# A nanobody against a cyanobacterial DNA alkylation repair protein

How does a binder cover greasy side chains when charged ones lie right beside them? That is the problem at this largely helical site on a DNA alkylation repair protein from Cyanophyceae, where leucines and aromatic rings sit among acidic and basic groups.

Target, possibly a single domain: MVAECLLEEEDELVQKGCGWMLKAASKSYPDDVFKFVLRYQGQLPRSVVRTAIAKLSDSQRQQVLKHKATSC

Starting nanobody: EVQLVESGGGLVQAGGSLRLSCAASGRPFFLLEVGWFRQAPGKERTFVARINPIGGSTYYADSVKGRFTISRDNAKNTVYLQMNSLKPEDTAIYYCAADLYDLSGGEYDYWGQGTQVTVSS

Computed backbone of the complex, before any changes:
Amino acid sequence: MVAECLLEEEDELVQKGCGWMLKAASKSYPDDVFKFVLRYQGQLPRSVVRTAIAKLSDSQRQQVLKHKATSC
Amino acid sequence: EVQLVESGGGLVQAGGSLRLSCAASGRPFFLLEVGWFRQAPGKERTFVARINPIGGSTYYADSVKGRFTISRDNAKNTVYLQMNSLKPEDTAIYYCAADLYDLSGGEYDYWGQGTQVTVSS
């Protein structure tokens, strides 16, 4: 079955903006962003995932990276 | 905790239009999947439309496709349902619902109070 991407057909500026919004939200809602990325990382571009987790704790970043799936 | 508040319902003649709003608070809005459902008197609640988190891909029930448009404004934490070419069979209480990104598995955990839409012939 072909995986569905949340941003598959979006342009690079929208992808950049999404990564920045996730990173900014992680300042106030780190656990929410962590859980969202864990669940949806296979449906997001790799660059968005890396930006989103940049300010999460070491433990949370390791969990995301250990479960790295084929991304968009 | 997510709070959802619907508005924009009312009485409209067949062929008319209404725009419903769903204001969300409590969690980062752009991470939420949001849907609209409706329930006519004595009937089960049925799906109308939903919008995915972030990029905002949309999905519609066949009965409303081409007439209704769901959209989101992440800056205003609001989801809209633009309803055009309304028919008497669209009469229902319309509910906004949100799905959390954690363990729910595609079920909507949070629901608004509903807003009545009545379409007269």
């Amino acid at each position: 079955m072909v995986a569905e991407c949340l941003l598959e057909e979006e342009d690079e500026l929208v992808q950049k903006g999404c990564g920045w919004m996730l990173k900014a939200a992680s300042k106030s809602y780190p656990d929410d962003v962590f859980k969202f990325v864990l669940r949806y990382q296979g449906q997001l571009p790799r660059s968005v995932v890396r930006t989103a987790i940049a300010k999460l704790s070491d433990s949370q970043r390791q969990q995301v990276l250990k479960h790295k799936a084929t991304s968009c | 905790e997510v709070q959802l508040v619907e508005s924009g319902g009312g009485l409209v003649q067949a062929g008319g239009s209404l725009r419903l709003s769903c204001a969300a608070s409590g969690r980062p809005f752009f991470l939420l999947e949001v849907g609209w459902f409706r329930q006519a008197p004595g009937k089960e609640r049925t799906f109308v439309a939903r919008i995915n988190p972030i990029g905002g891909s949309t999905y519609y029930a066949d009965s409303v496709k081409g007439r209704f448009t769901i959209s989101r404004d992440n800056a205003k934490n609001t989801v809209y349902l633009q309803m055009n070419s309304l028919k008497p069979e669209d009469t229902a209480i319309y509910y906004c619902a949100a799905d959390l990104y954690d363990l729910s598995g595609g079920e909507y955990d949070y629901w608004g109070q509903g807003t009545q839409v009545t379409v007269s012939s």

Numbering is sequential along each chain, rather than by an antibody scheme. All structures and binding effects here are computed, and would need experiments to confirm them. Each variant is compared with the parent sequence, the best design up to that point.

## CDR3 and CDR1 along the helices

Problem: Is the D99S variant a predicted improvement over the parent sequence?

Solution: No, it's a step backward. In CDR3, D99 only grazes target R39, and with serine the complex cannot be modelled reliably. The lost negative charge may matter, but so faint a contact explains little.

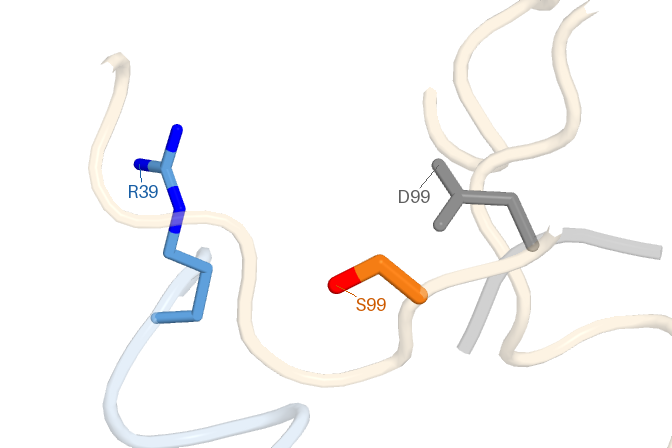
D99S near target R39, with the old side chain gray, the new one orange and target residues blue. Each close-up shows one of several predicted models, with close polar atoms joined by dashes; a bond that most other predictions lack is treated as absent in the text.

Problem: With F30L+P53M, is modelled binding tightened or loosened?

Solution: Greatly loosened, by the look of it. F30 in CDR1 covers target M21, L22 and A25, while P53 in CDR2 rests against target F36. The variant has no dependable placement, and either mutation could be responsible.

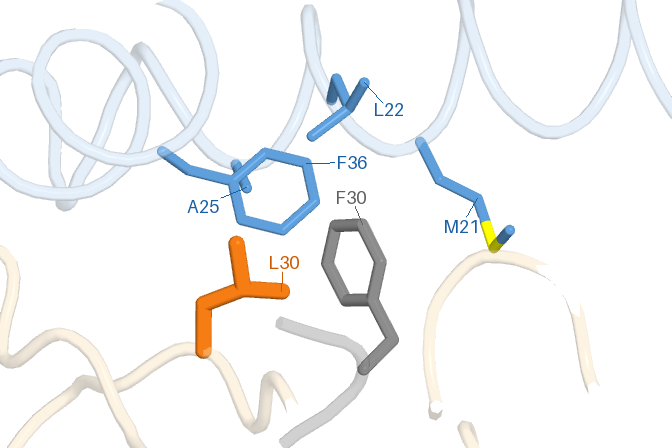
F30L laid onto the parent's pose, with target M21, L22, A25 and F36.

Problem: Does P28L leave predicted affinity intact?

Solution: No, affinity drops. P28 in CDR1 nestles against target Y29 and D32, and leucine leaves the binding geometry uncertain. Proline's ring probably holds the loop in a shape that suits this edge.

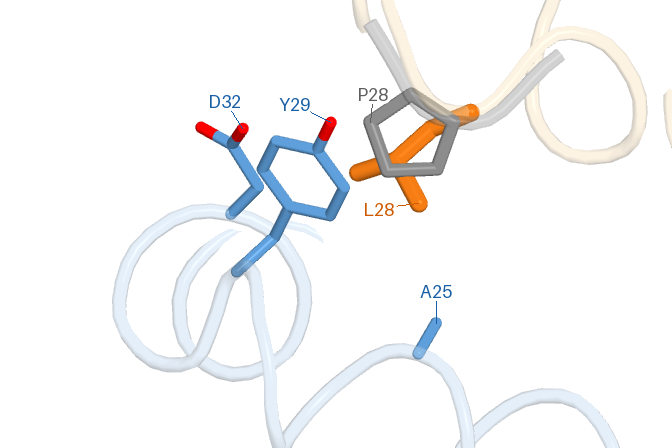
P28L beside target A25, Y29 and D32.

## CDR2 and the CDR3 rim

Problem: What is the predicted verdict on N52H+G55F+L100A: help, hindrance or neither?

Solution: Neither, really. In CDR2, H52 trades asparagine's contact with target L6 for a brush with Y40, and F55 loses glycine's faint touch on target L6 and L7. In CDR3, A100 skims target K35, where leucine had no lasting partner. The added rings find little to cover, though opposing effects could be cancelling.

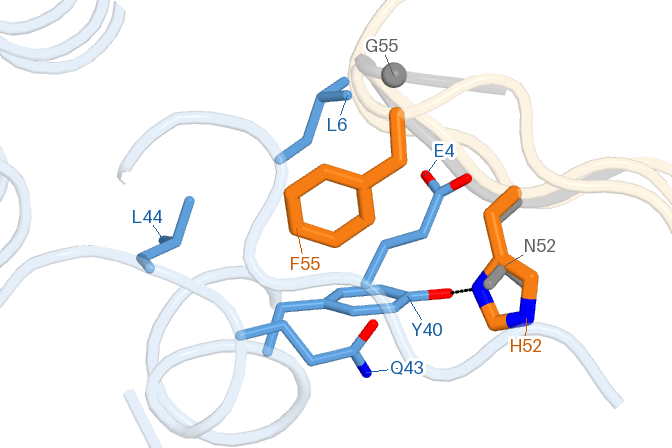
G55F and N52H near target E4, L6 and Y40, with the old binder laid onto the new pose.

Problem: Is L100F expected to improve on the parent sequence?

Solution: No, it's on par. The new ring reaches target D32, but binder Y101 stops packing there and picks up target R39. Contacts seem to be redistributed without net benefit.

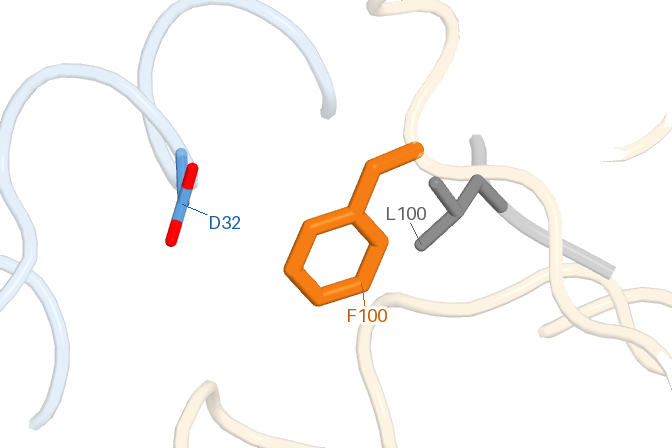
L100F beside target D32.

## Around the target's F36 helix

Problem: Does P28D+F30I+Y101L tighten or loosen computed binding?

Solution: It loosens it sharply, and no credible complex emerges. The mutations alter both CDR1 contacts and remove Y101 of CDR3, which hydrogen-bonds to target D32 and lies against K35, F36 and Y40. Putting aspartate near target D32 could be repulsive, but its effect is not isolated.

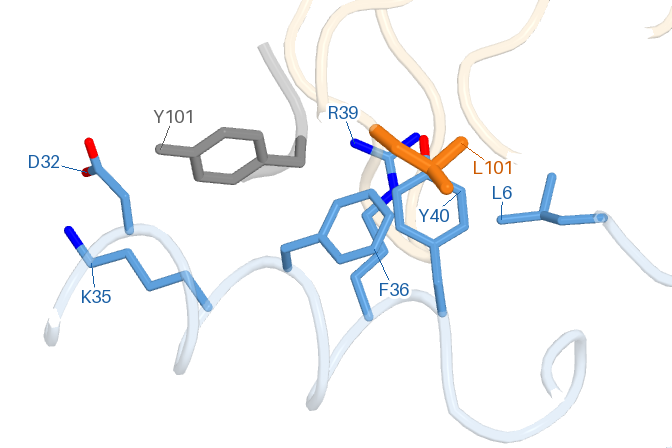
Y101L laid onto the parent's pose, with target D32, K35, F36, R39 and Y40.

Problem: Does Y101L alone leave predicted affinity intact?

Solution: No, affinity actually increases, and this becomes the parent sequence. Leucine gives up the hydrogen bond to target D32 and settles against K35, F36, R39 and Y40, while binder D102 gains a salt bridge to K35. Nonpolar contact with the rings and the stems of the basic residues apparently matters more than the hydroxyl.

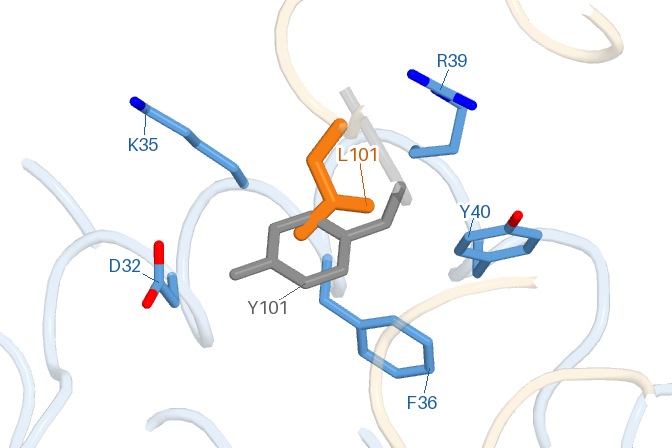
Y101L among target D32, K35, F36, R39 and Y40.

Problem: Is E33L predicted to help, hinder or do neither?

Solution: It is a serious hindrance. E33 in CDR1 has no persistent target partner, yet the variant cannot be placed with confidence. The contacts offer no explanation.

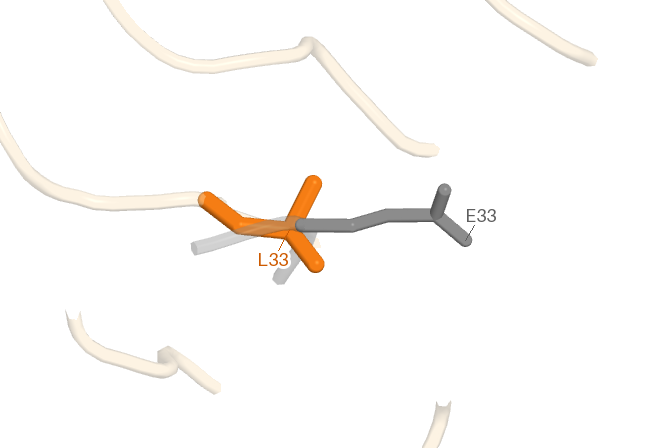
E33L, with no target residue close enough to be drawn.

Problem: Is the E33L+S57P+L101F variant a computed improvement?

Solution: Yes, an improvement, and all three mutations carry forward. In CDR2, P57 replaces serine's hydrogen bond to target E8 with a snug fit against E4, C5 and L6. F101 keeps target K35 and F36, exchanging R39 and Y40 for D32, while L33 just reaches target Y40. No single mutation earns the credit, but E33L's effect evidently depends on its company.

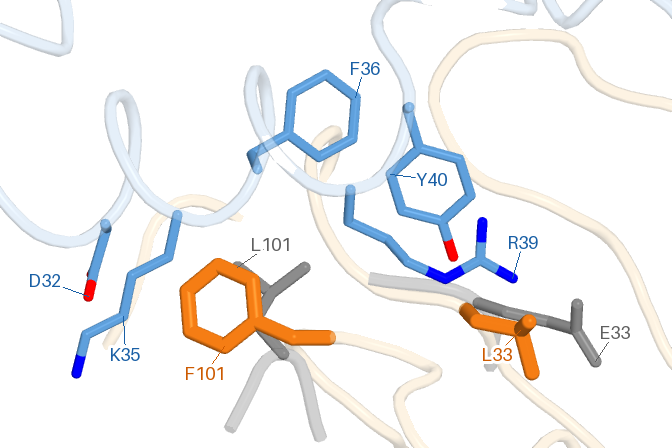
L101F and E33L with target D32, K35, F36, R39 and Y40.

Problem: With D102L, is predicted binding tightened or loosened?

Solution: Much loosened, with no trustworthy binding geometry. D102 in CDR3 makes no consistent contact in this parent sequence, so direct contacts do not explain the loss. Its negative charge may suit the nearby target K35 and R39.

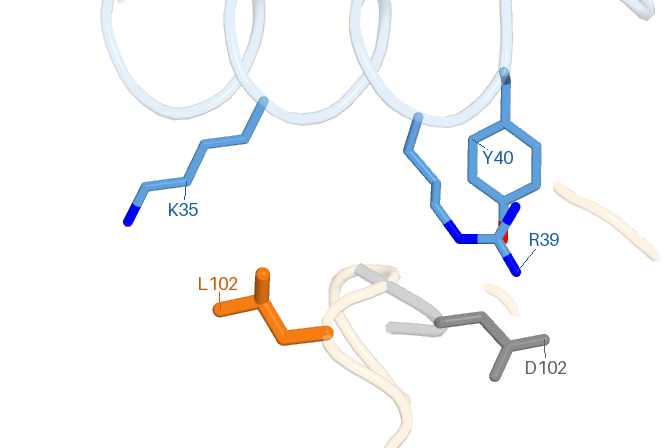
D102L near target K35, R39 and Y40.

## The L6 loop and the helical face

Problem: Does N52L leave modelled affinity intact?

Solution: No, affinity actually rises, and the mutation is kept. Asparagine now only brushes target L6, whereas leucine sits firmly against it. A nonpolar side chain probably suits that neighbour better than an amide.

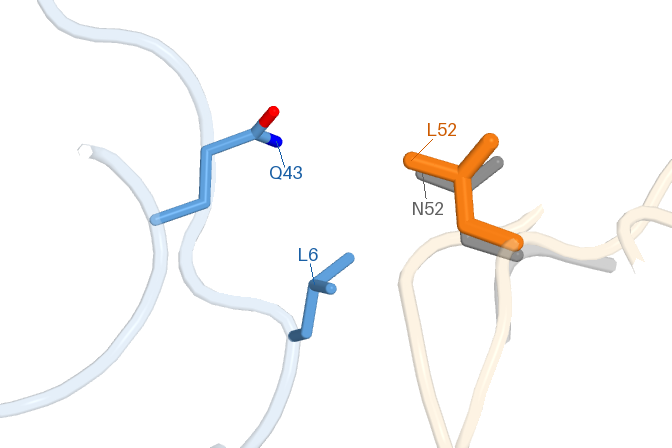
N52L beside target L6 and Q43.

Problem: What is the computed verdict on L100A: help, hindrance or neither?

Solution: A hindrance. Alanine loses leucine's light touch on target D32, and binder G26 loses its backbone hydrogen bond to target Y29. Binder D99 and F101 gain contacts with target R39 without making up the loss. Bulk here may support the loop arrangement, though alanine was tolerated in the earlier triple variant.

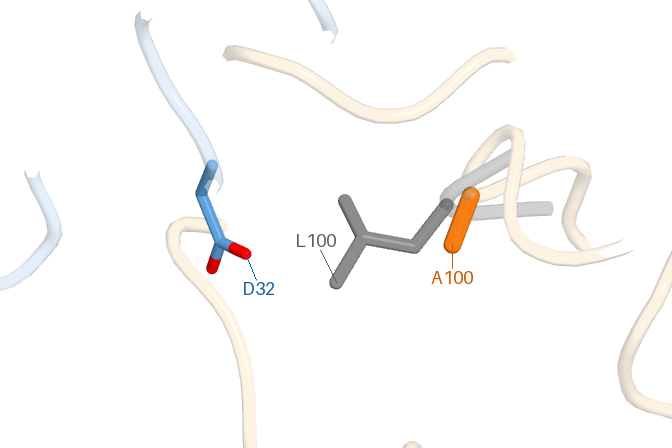
L100A near target D32.

Problem: Is I54A a predicted improvement over the parent sequence?

Solution: No, it's a long step backward. I54 in CDR2 spans target C18 and F36, and with alanine no reliable complex is found. A methyl group is probably too small to fill that hydrophobic space.

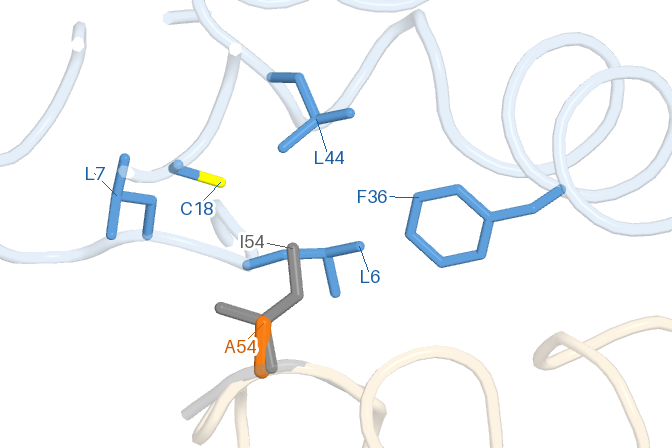
I54A laid onto the parent's pose, with target L6, L7, C18, F36 and L44.

Problem: With F30I+L31I, is expected binding tightened or loosened?

Solution: Tightened, by the look of it, and both mutations carry forward. Of phenylalanine's three target partners, I30 retains only M21, while I31 keeps leucine's D32 and F36. Binder P28 gains target A25, and F101 gains a backbone hydrogen bond to target R39. A smaller residue at 30 may let CDR1 settle differently, but this variant cannot separate the two mutations.

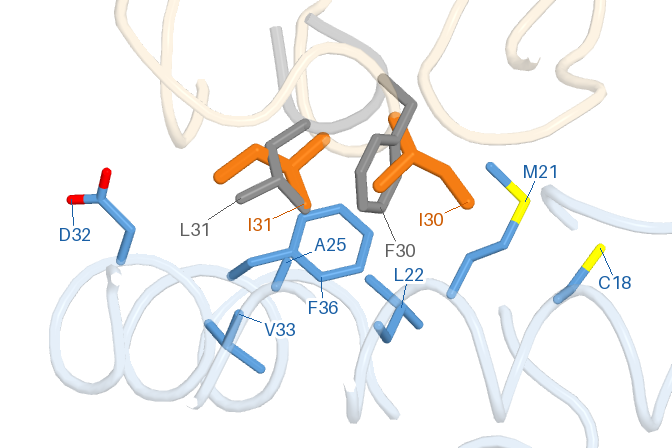
L31I and F30I facing target M21, L22, A25, D32 and F36.

Problem: Does P53M leave predicted affinity intact?

Solution: No, affinity drops steeply. P53 fits among target L6, F36 and Y40, and methionine leaves the placement unresolved. The longer, flexible chain may crowd this spot or relax CDR2, which could also account for the F30L+P53M result.

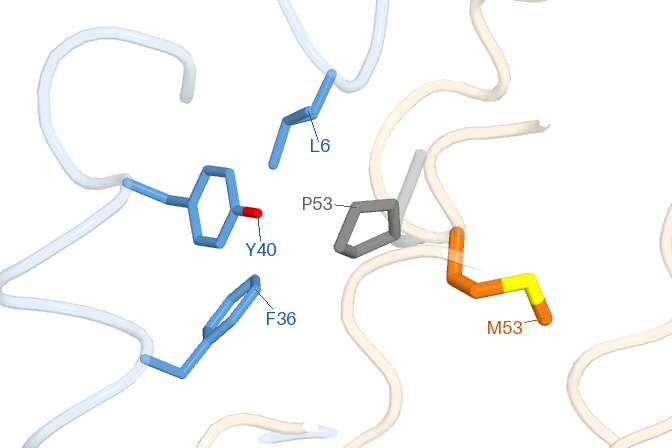
P53M laid onto the parent's pose, with target L6, F36 and Y40.

Problem: Is I31L predicted to be a help, a hindrance or neither?

Solution: A help, and it is kept. The restored leucine holds target D32 and F36 and adds V33, perhaps because branching farther from the backbone fits better. Binder I54 gains target L44, although P53 loses target L6 and Y40. This points to F30I as the useful half of the earlier pair.

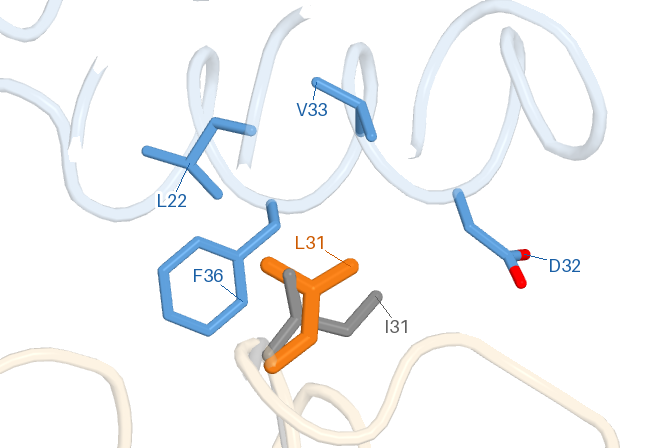
I31L beside target L22, D32, V33 and F36.

## The whole interface

That variant is the best overall. It carries F30I+E33L+N52L+S57P+Y101F, has a confidently modelled interface, and is predicted to bind far better than the starting nanobody.

Final sequence: EVQLVESGGGLVQAGGSLRLSCAASGRPFILLLVGWFRQAPGKERTFVARILPIGGPTYYADSVKGRFTISRDNAKNTVYLQMNSLKPEDTAIYYCAADLFDLSGGEYDYWGQGTQVTVSS

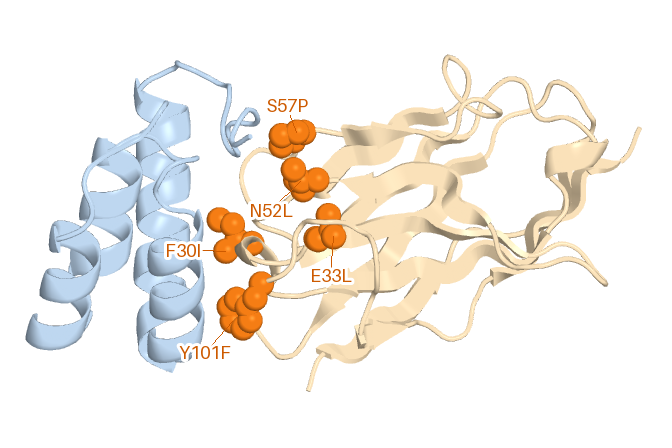
The final complex, with the target pale blue, the binder pale orange and side chains that differ from the start as orange spheres.

The predictions favor nonpolar coverage centred on target F36, supplied by binder L31, P53, I54 and F101. Position 54 needs hydrophobic bulk, 53 favors compact proline, and 101 does well without a hydroxyl. Isoleucine at 30 suits target M21 and L22, while leucine at 52 suits target L6, with P57 alongside.

Polar contacts line the edges: binder R27 forms a salt bridge with target D32, Y59 hydrogen-bonds to target E4, and backbone hydrogen bonds engage target L6, Y29, R39 and Y40.

The predictions argue against replacing binder P28 or P53, shrinking I54 or L100, and removing the acids at 99 and 102. Leucine is no universal remedy here: it is disfavored at 28 and 102, and at 33 it is accepted only alongside other mutations.